A protein surface that mixes exposed hydrocarbon with charged groups poses a chemical problem: a binder must cover the greasy parts closely while leaving each charge either water or a partner. The surface here belongs to an S1 motif domain-containing protein from spider mites (Tetranychidae), and the sequence shown may be just one domain of it. Every structure and outcome below is a computed prediction, untested at the bench.

Target: MFCVPGDRLCVADDKNLGGRGTFLKGSYIYAALAGKVNIIENKDENIFEVMPHGNFVRKIPQVGDVVTCQVEKIVSNQCKCLIKCIADSVLKQPFKAIIRKEDVRATDKDNVELYTCFRPGDIILAKIIGLSESGYLLSTASNEFGVVIARSENGVLMVPVSWTEMMCPEFKVKETRKVARIAIESDSNASTSSKQSNNNF

Starting binder: EEEEEEEEEELSEEEKAIAKWAKIFRAVFAMIFPERVAEMEEMGKENNEEDKKSLKEFAGEFINLQEAWMEFLRKQAREEREAEES

Backbone model:
Amino acid sequence: MFCVPGDRLCVADDKNLGGRGTFLKGSYIYAALAGKVNIIENKDENIFEVMPHGNFVRKIPQVGDVVTCQVEKIVSNQCKCLIKCIADSVLKQPFKAIIRKEDVRATDKDNVELYTCFRPGDIILAKIIGLSESGYLLSTASNEFGVVIARSENGVLMVPVSWTEMMCPEFKVKETRKVARIAIESDSNASTSSKQSNNNF
Amino acid sequence: EEEEEEEEEELSEEEKAIAKWAKIFRAVFAMIFPERVAEMEEMGKENNEEDKKSLKEFAGEFINLQEAWMEFLRKQAREEREAEES
Repeated sequence: MFCVPGDRLCVADDKNLGGRGTFLKGSYIYAALAGKVNIIENKDENIFEVMPHGNFVRKIPQVGDVVTCQVEKIVSNQCKCLIKCIADSVLKQPFKAIIRKEDVRATDKDNVELYTCFRPGDIILAKIIGLSESGYLLSTASNEFGVVIARSENGVLMVPVSWTEMMCPEFKVKETRKVARIAIESDSNASTSSKQSNNNF
Repeated sequence: EEEEEEEEEELSEEEKAIAKWAKIFRAVFAMIFPERVAEMEEMGKENNEEDKKSLKEFAGEFINLQEAWMEFLRKQAREEREAEES
């Protein structure tokens, strides 16, 4: 089973212990590395460890793919970036891509200021909408696409505080970003009708 | 109350949200993996307590980031529902 740093592996107790590549936080054991989870079973305990392992794939990005990319450079009319993941698979080699100013938001396309949406180094979620001689064409026009990881000027990981701002938690300074609107609950038609219930908690 | 077996489908809404978010962060964290693996392999070879503390702090930042994202997304979804229903 492949994991990444921050994956919750199990509840920490007398029977489940953390080994190499893990750490304890609160009542849970978490992965500290990306790699494979090994469970070493002893007579009356399980030791969870993470063995470092690159899980790279050799896929060619295609139009329609949802990708994770990193911003390299921003100019007035486009954002140059590298595609590093397709869905949840890390690519063995990155691919060049661009996001045109008109592809950043669904509305107000001509009034977009790229530097208010992205900065060099940002990790963004985007969709491939085409190909060009200079690389892939990406879009963040759908609200679900945009910045997922950004560092402040001081190098500190920022947290989102609105759909247009992230904040450095250490210094409480805000920076403008087009924040990805990742839905927690898909608003698919399925589940709400099954409440029939017998649900007394 | 009796319903112990239904606890399998009763992961808290928070835990379900964390799992869904973890898929997205899985790709992101694995993307930074090559640089961090080299650094962590050096730490593992030396069996150094200072290195173990650094590993814990590094991974802890990403856990805190995931939790902050989940709280933010949950808050925004609630606000959107309330705005539409008013």

The binder is an 86-residue miniprotein with two helices. In the first, I24, F25, V28 and M31 lie against a nonpolar stretch of the target that includes C85, I123, I149 and I182. In the second, W69 and F72 meet the target around P160, while E67 and E80 pair with target K25 and R181. Each variant is made from the best design so far, called the parent, and compared with it.

The first variant, F72V/Q76W, underperforms in silico. In the parent's second helix, F72 covers target P160, V161, S162 and W163, and Q76 hydrogen-bonds to W163. The variant cannot be placed reliably on the target. Shrinking the ring and replacing the amide could each be costly, but their effects cannot be separated.

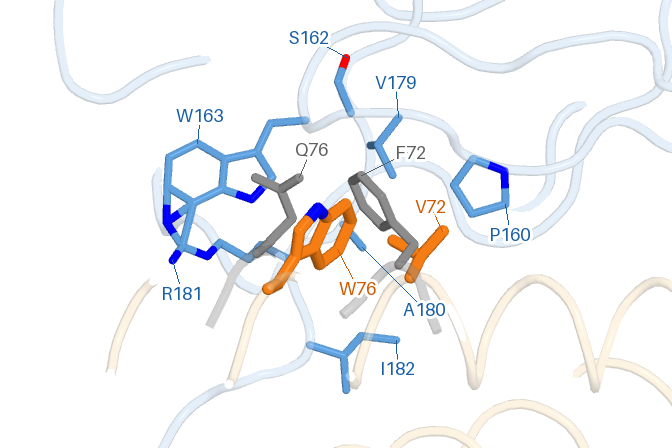
F72V/Q76W near target P160, S162 and W163, with old side chains in gray, new ones in orange and target residues in blue. Dashes in these pictures mark polar contacts in a single prediction; the text goes by what most predictions agree on, which may be fewer bonds.

F25H/N64Q leaves the modelled interaction about as strong as before. Binder F25 gives up its contact with target I149, position 64 loses its hydrogen bond to target K25, and binder A59 leaves target A32. Neither new side chain finds a lasting partner, which suggests that these contacts matter little in this parent. The starting design is retained.

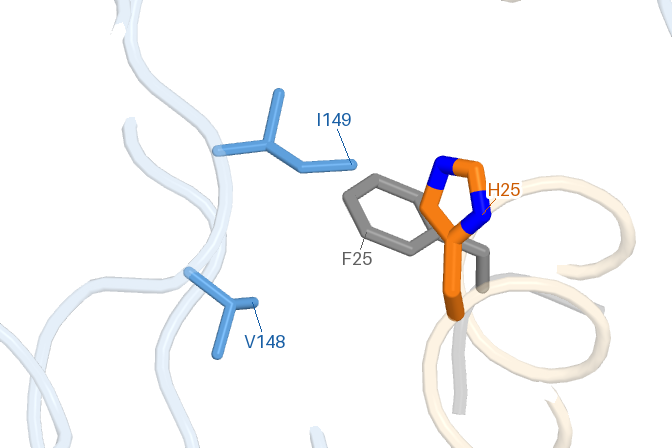
F25H beside target V148 and I149.

With K20W, predicted binding again holds level. The first-helix lysine hydrogen-bonds to the backbone of target A183 and touches I184, whereas tryptophan rests on target I182. The binder shifts, bringing its F58 and A59 to target P5 and taking its F29 off target I149. Gains and losses plausibly cancel, and the substitution is not kept.

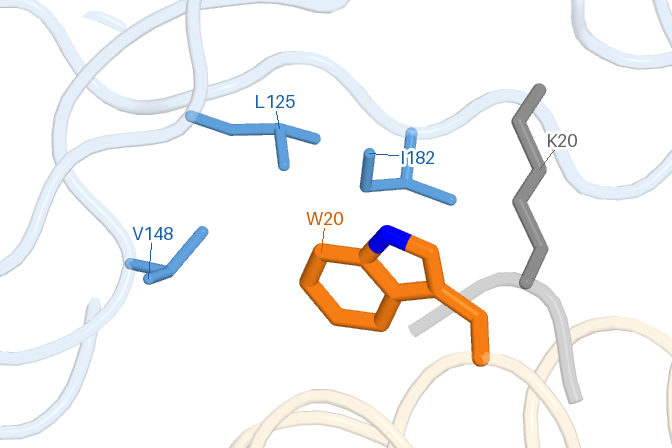
K20W near target L125, V148 and I182, with the old binder laid onto the new pose.

A30S/L73R is a poorer predicted binder. In the parent, A30 touches target F2, and L73 in the second helix just reaches target W163 and I182. Both substitutions put polar groups beside nonpolar surface, where shedding water may go unrewarded. No dependable complex emerges to show which is responsible.

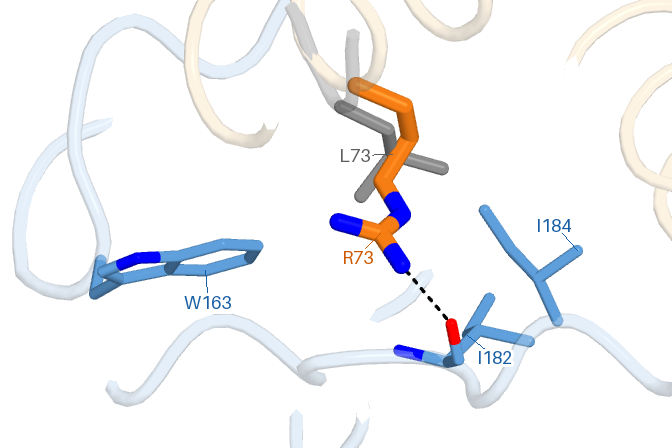
L73R near target W163, I182 and I184.

V28R/F33Y/M70L performs about as well as the parent in silico. Binder position 28 trades nonpolar contact with target I123 and I149 for a salt bridge to target D88. Binder position 33 moves from target A34 to I123, perhaps covering what the valine vacates, while position 70 stays out of contact. The binder settles differently, with no net benefit, and the parent stands.

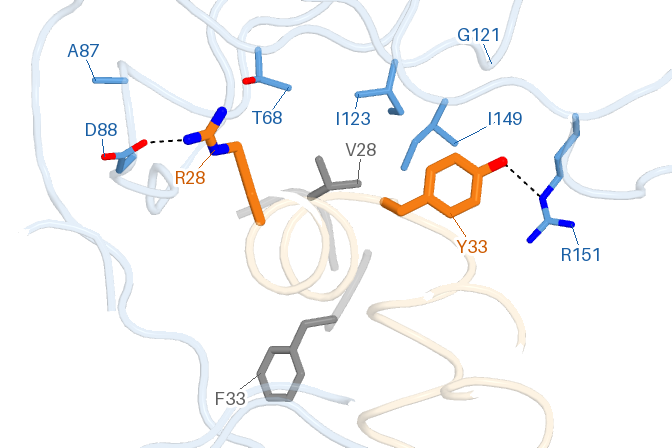
V28R/F33Y among target D88, I123 and I149.

The modelled interaction gets weaker with K20M/A27W. Methionine cannot make the side-chain hydrogen bond from binder K20 to target A183, and tryptophan needs far more room than binder A27 occupies against target D88. Since K20W loses the same bond harmlessly, crowding at 27 is the likelier cause, although the variant's placement is too uncertain to confirm it.

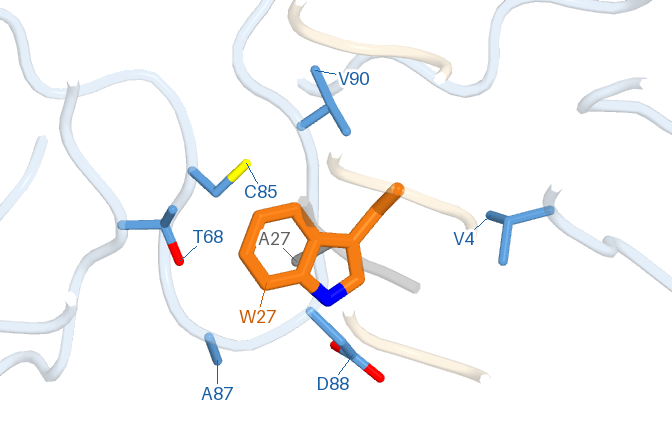
A27W near target C85, A87 and D88, with the variant laid onto the earlier design's pose.

E67M/F72Y also underperforms in silico. In the second helix, it removes the acid that pairs with target K25 and adds a hydroxyl to the ring lying on target P160 through W163. Either a lost charge pair or an awkwardly placed polar group could matter, and the model gives no trustworthy arrangement to inspect.

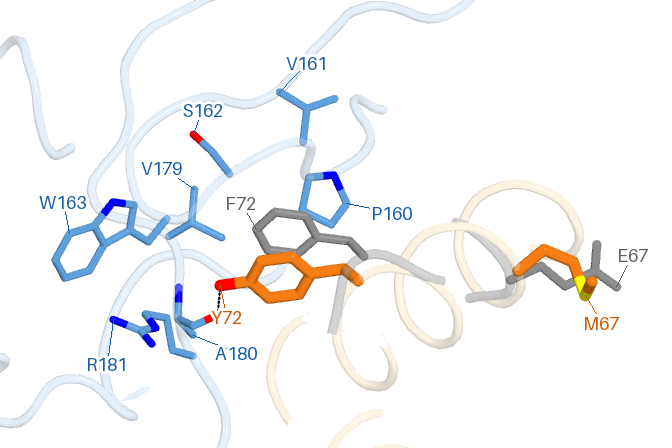
E67M/F72Y, with target P160, V161, S162 and W163 drawn.

F29Y/E61D makes no appreciable difference to predicted binding. As the binder shifts, its ring at 29 moves from target V4 and I149 to P5, L33 and A34, and its M40 leaves target L33. The shorter acid at binder position 61 only grazes target L157. This looks like an even exchange of contacts, and it is not carried forward.

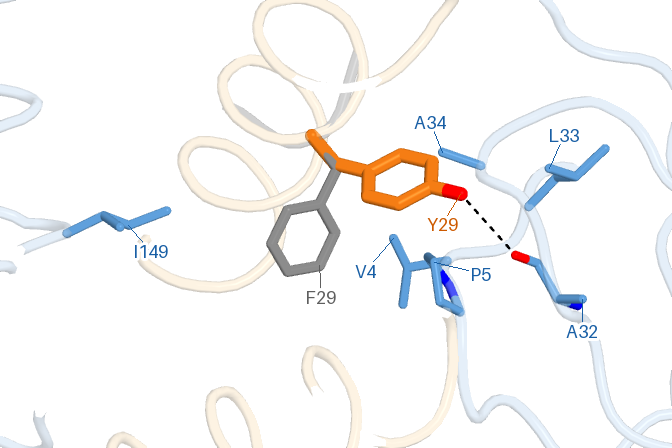
F29Y among target V4, P5, L33, A34 and I149.

For V37T/A59V/F72W, the modelled interaction gets much weaker. In the parent, V37 skims target P52, A59 sits against target F23 and A32, and F72 covers the stretch from target P160 to W163. The variant adds polarity at the first position and bulk at the other two. It has no well-defined bound arrangement, so the blame cannot be divided.

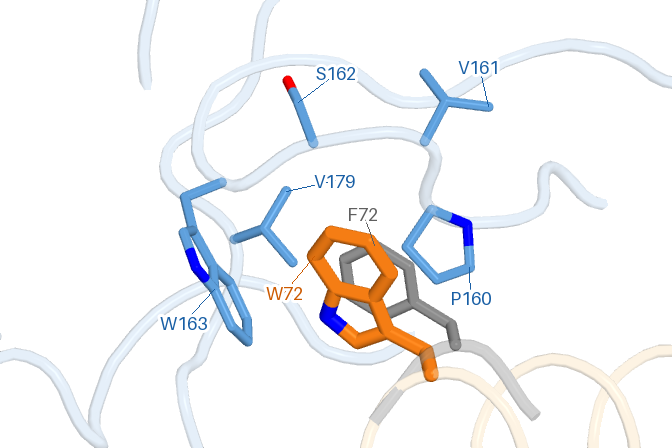
F72W, from the triple substitution, against target P160, S162 and W163.

F72W alone gives a poorer predicted binder, again without a reliable placement. This isolates one position: tryptophan is aromatic and hydrophobic, yet it does not stand in for phenylalanine against target P160 through W163, probably because of its size and shape. The drop is smaller than in the preceding variant, so V37T, A59V or both seem to add to the harm there.

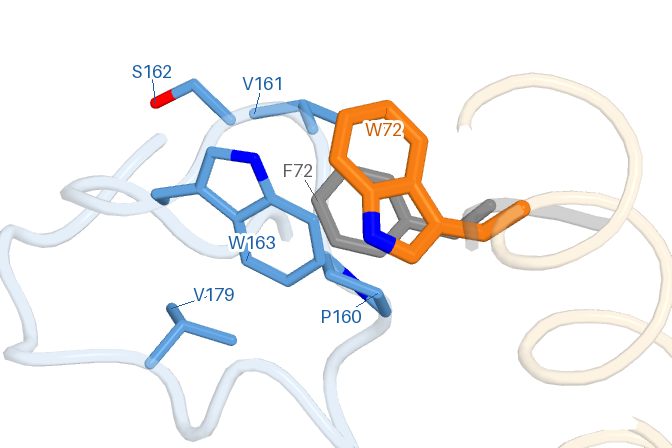
F72W on its own beside target P160, V161, S162 and W163.

A27V/A59I outperforms the parent in silico. In the first helix, valine at 27 keeps its contact with target D88 and also reaches C85. In the second, isoleucine at 59 retains target F23 but not A32. Binder F33 picks up target A32 and L33, while binder F29 and M40 lose contacts. A modest increase in bulk may fill space that alanine leaves empty, though neither substitution can claim the gain alone. Both enter the new parent.

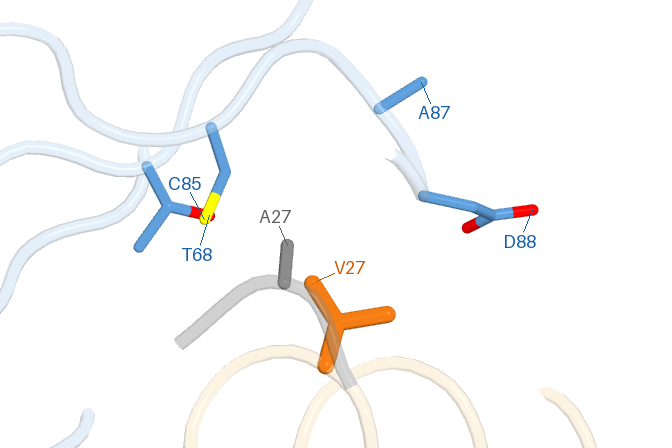
A27V beside target C85, A87 and D88.

F58R/L73Y is a far poorer predicted binder. In the parent's second helix, F58 lies at the edge of target R151 and L73 rests on target W163. Arginine at 58 would bring two positive charges together, and tyrosine may fit badly where leucine sits. Both ideas remain conjecture, because the model cannot dock the variant convincingly.

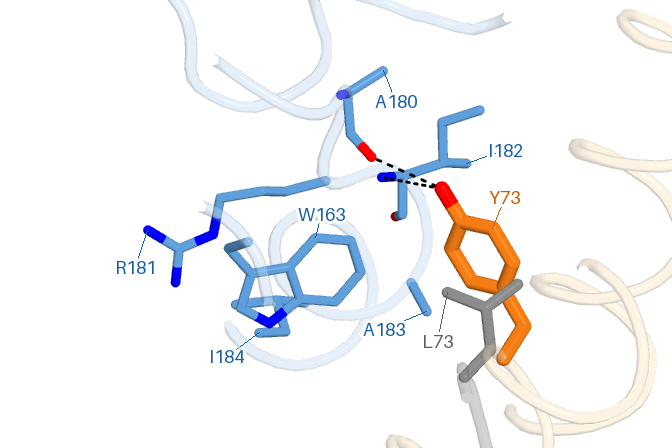
L73Y near target W163, R181 and I182.

With E85R, the modelled interaction gets weaker. Neither side chain at this position, near the binder's C-terminus, touches the target consistently, yet the binder shifts and its F33 loses target A32. The charge reversal could act at a distance, but the direct contacts do not explain the result.

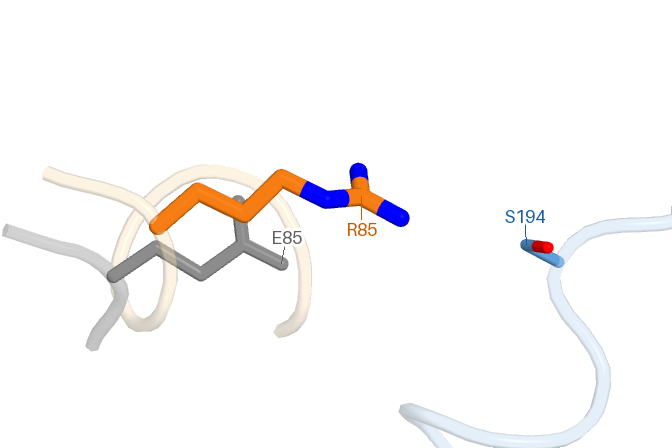
E85R with target S194, the old binder laid onto the new pose.

P34N makes a better predicted binder. In this parent the first-helix proline has no lasting contact with the target, while asparagine brushes target A34, H53 and F56. Elsewhere, binder E35 reaches target K84 and binder F62 reaches target I149. Proline lacks a backbone NH and constrains a helix, so replacing it may help mainly by letting other residues settle. P34N joins the parent.

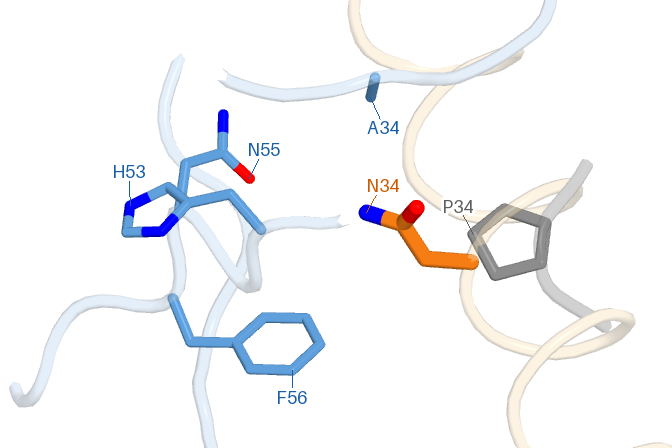
P34N near target A34, H53 and F56.

W21V/V28I/F72V underperforms in silico. Binder V21 still touches target I182, and binder I28 adds target V148 to I123 and I149. Valine at binder position 72 keeps target P160 and W163 but no longer covers V161 and S162. The shifted binder gains several other contacts, to no avail. Losing the aromatic surface at 72, at 21 or at both is a plausible cause.

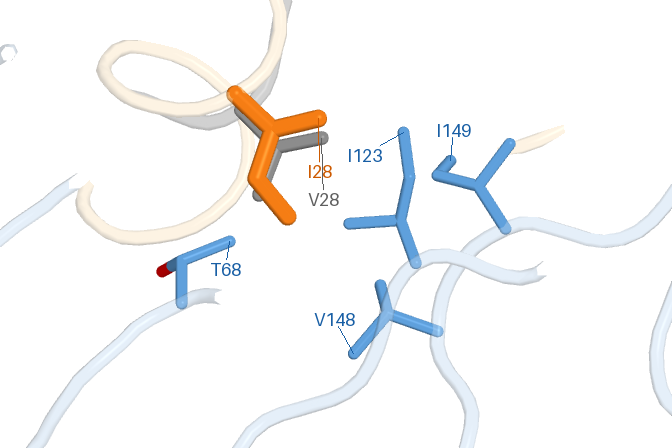
V28I among target I123, V148 and I149.

The modelled interaction gets much weaker with I24V/M31I/E80D. Binder position 24 loses target I182 and keeps only a glancing touch on L125. Binder position 31 holds target K84, C85 and V90 but falls short of I123, which binder I32 now contacts. Binder D80 loses the glutamate's faint contact with target R181, and binder K20 leaves target I182. All three new side chains have less reach, which suggests a looser fit, though none is tested alone.

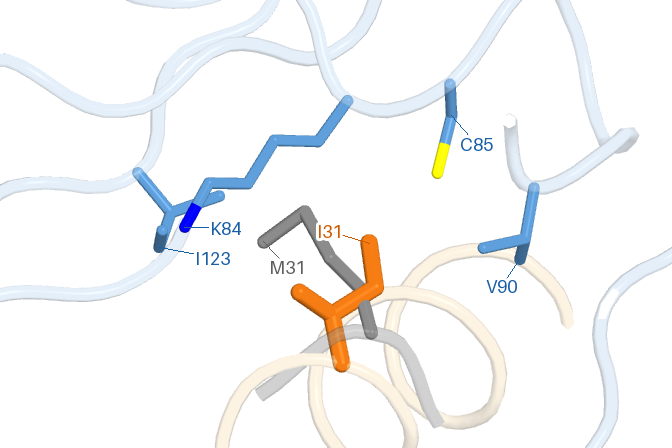
M31I beside target K84, C85, V90 and I123.

A30E/E39R/K52Y outperforms the parent in silico. At position 52 in the second helix, a lysine with no lasting target contact becomes a tyrosine lying across target V4, P5 and A34. Binder E30 only grazes target V90, and binder R39 stays out of contact. Binder F33 also gains target F2 and G35, and binder F25 gains target V148. A flat ring suits this nonpolar patch and is the most visible explanation, but the credit belongs to the set. All three are carried forward.

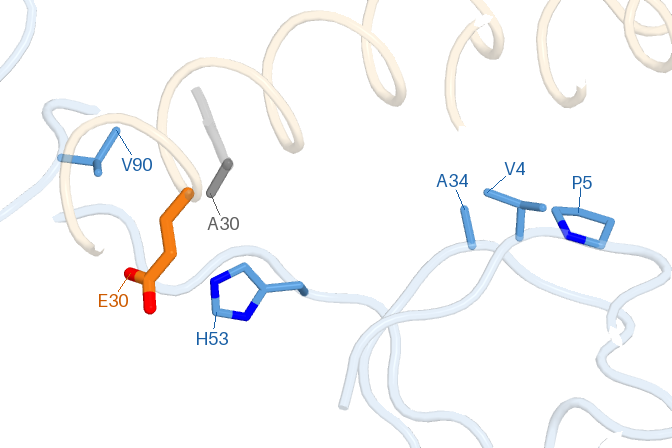
A30E with target V4, P5, A34, H53 and V90.

E13L/V37Y yields a poorer predicted binder. In the first helix, leucine at 13 makes firmer contact with target I184, but tyrosine at 37 loses the valine's contact with target A34. As the binder shifts, its Q76 gains a hydrogen bond to target W163, its K23 loses a salt bridge to target D88, and its F33 leaves target F2. The losses apparently outweigh the gains, and the parent stays.

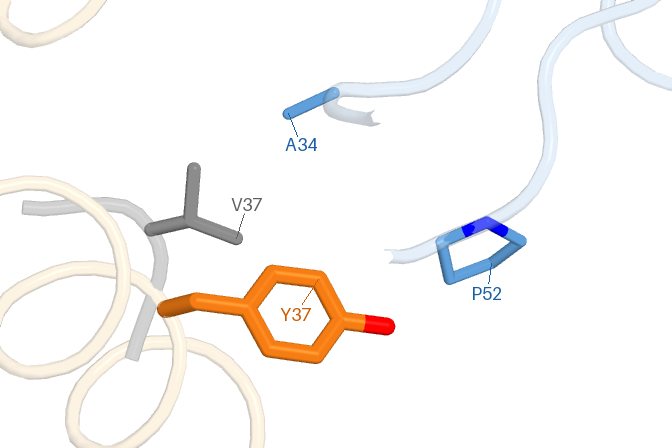
V37Y near target A34 and P52.

The best design overall carries A27V/A30E/P34N/E39R/K52Y/A59I. It is a far better predicted binder than the start, and its interface is modelled with confidence.

Final binder: EEEEEEEEEELSEEEKAIAKWAKIFRVVFEMIFNERVARMEEMGKENNEEDYKSLKEFIGEFINLQEAWMEFLRKQAREEREAEES

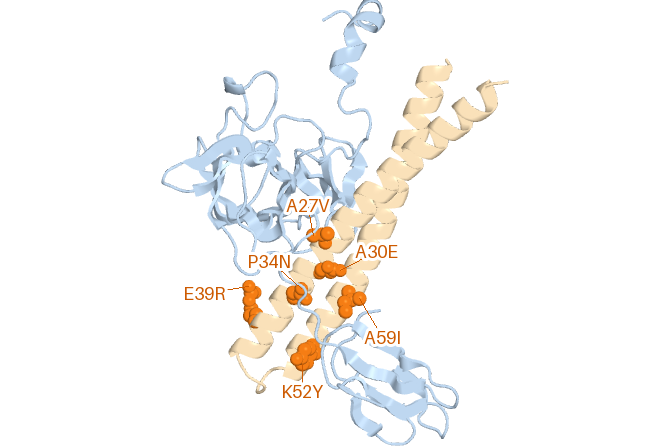
The final complex, with the target in pale blue, the binder in pale orange and the side chains that differ from the start as orange spheres.

For this target, the predictions favor broad nonpolar coverage by side chains of well-matched size. In the binder's first helix, W21 and I24 cover target I182, a compact V27 meets target C85 and D88, and V28 and the long, flexible M31 reach target I123. Asparagine is preferred to proline at 34. Binder F33 and Y52 supply rings for the target patch formed by F2, V4, P5 and A34. Further along the second helix, W69 and F72 cover the region around target P160. Phenylalanine is the favored choice at 72: every variant replacing it fares worse, although only tryptophan is tested alone.

Complementary charges accompany this core, with binder K23, E35, K56, E61 and E80 pairing with target D88, K84, D7, R151 and R181, respectively. Binder R36 still sits close to the like charge of target R151, a possible weak point. On the evidence of combined substitutions, the predictions argue against shorter side chains at binder positions 24 and 31, very bulky ones at 27 and 37, and arginine or tyrosine at 73. They favor additions that cover bare nonpolar surface while preserving the fit of both helices.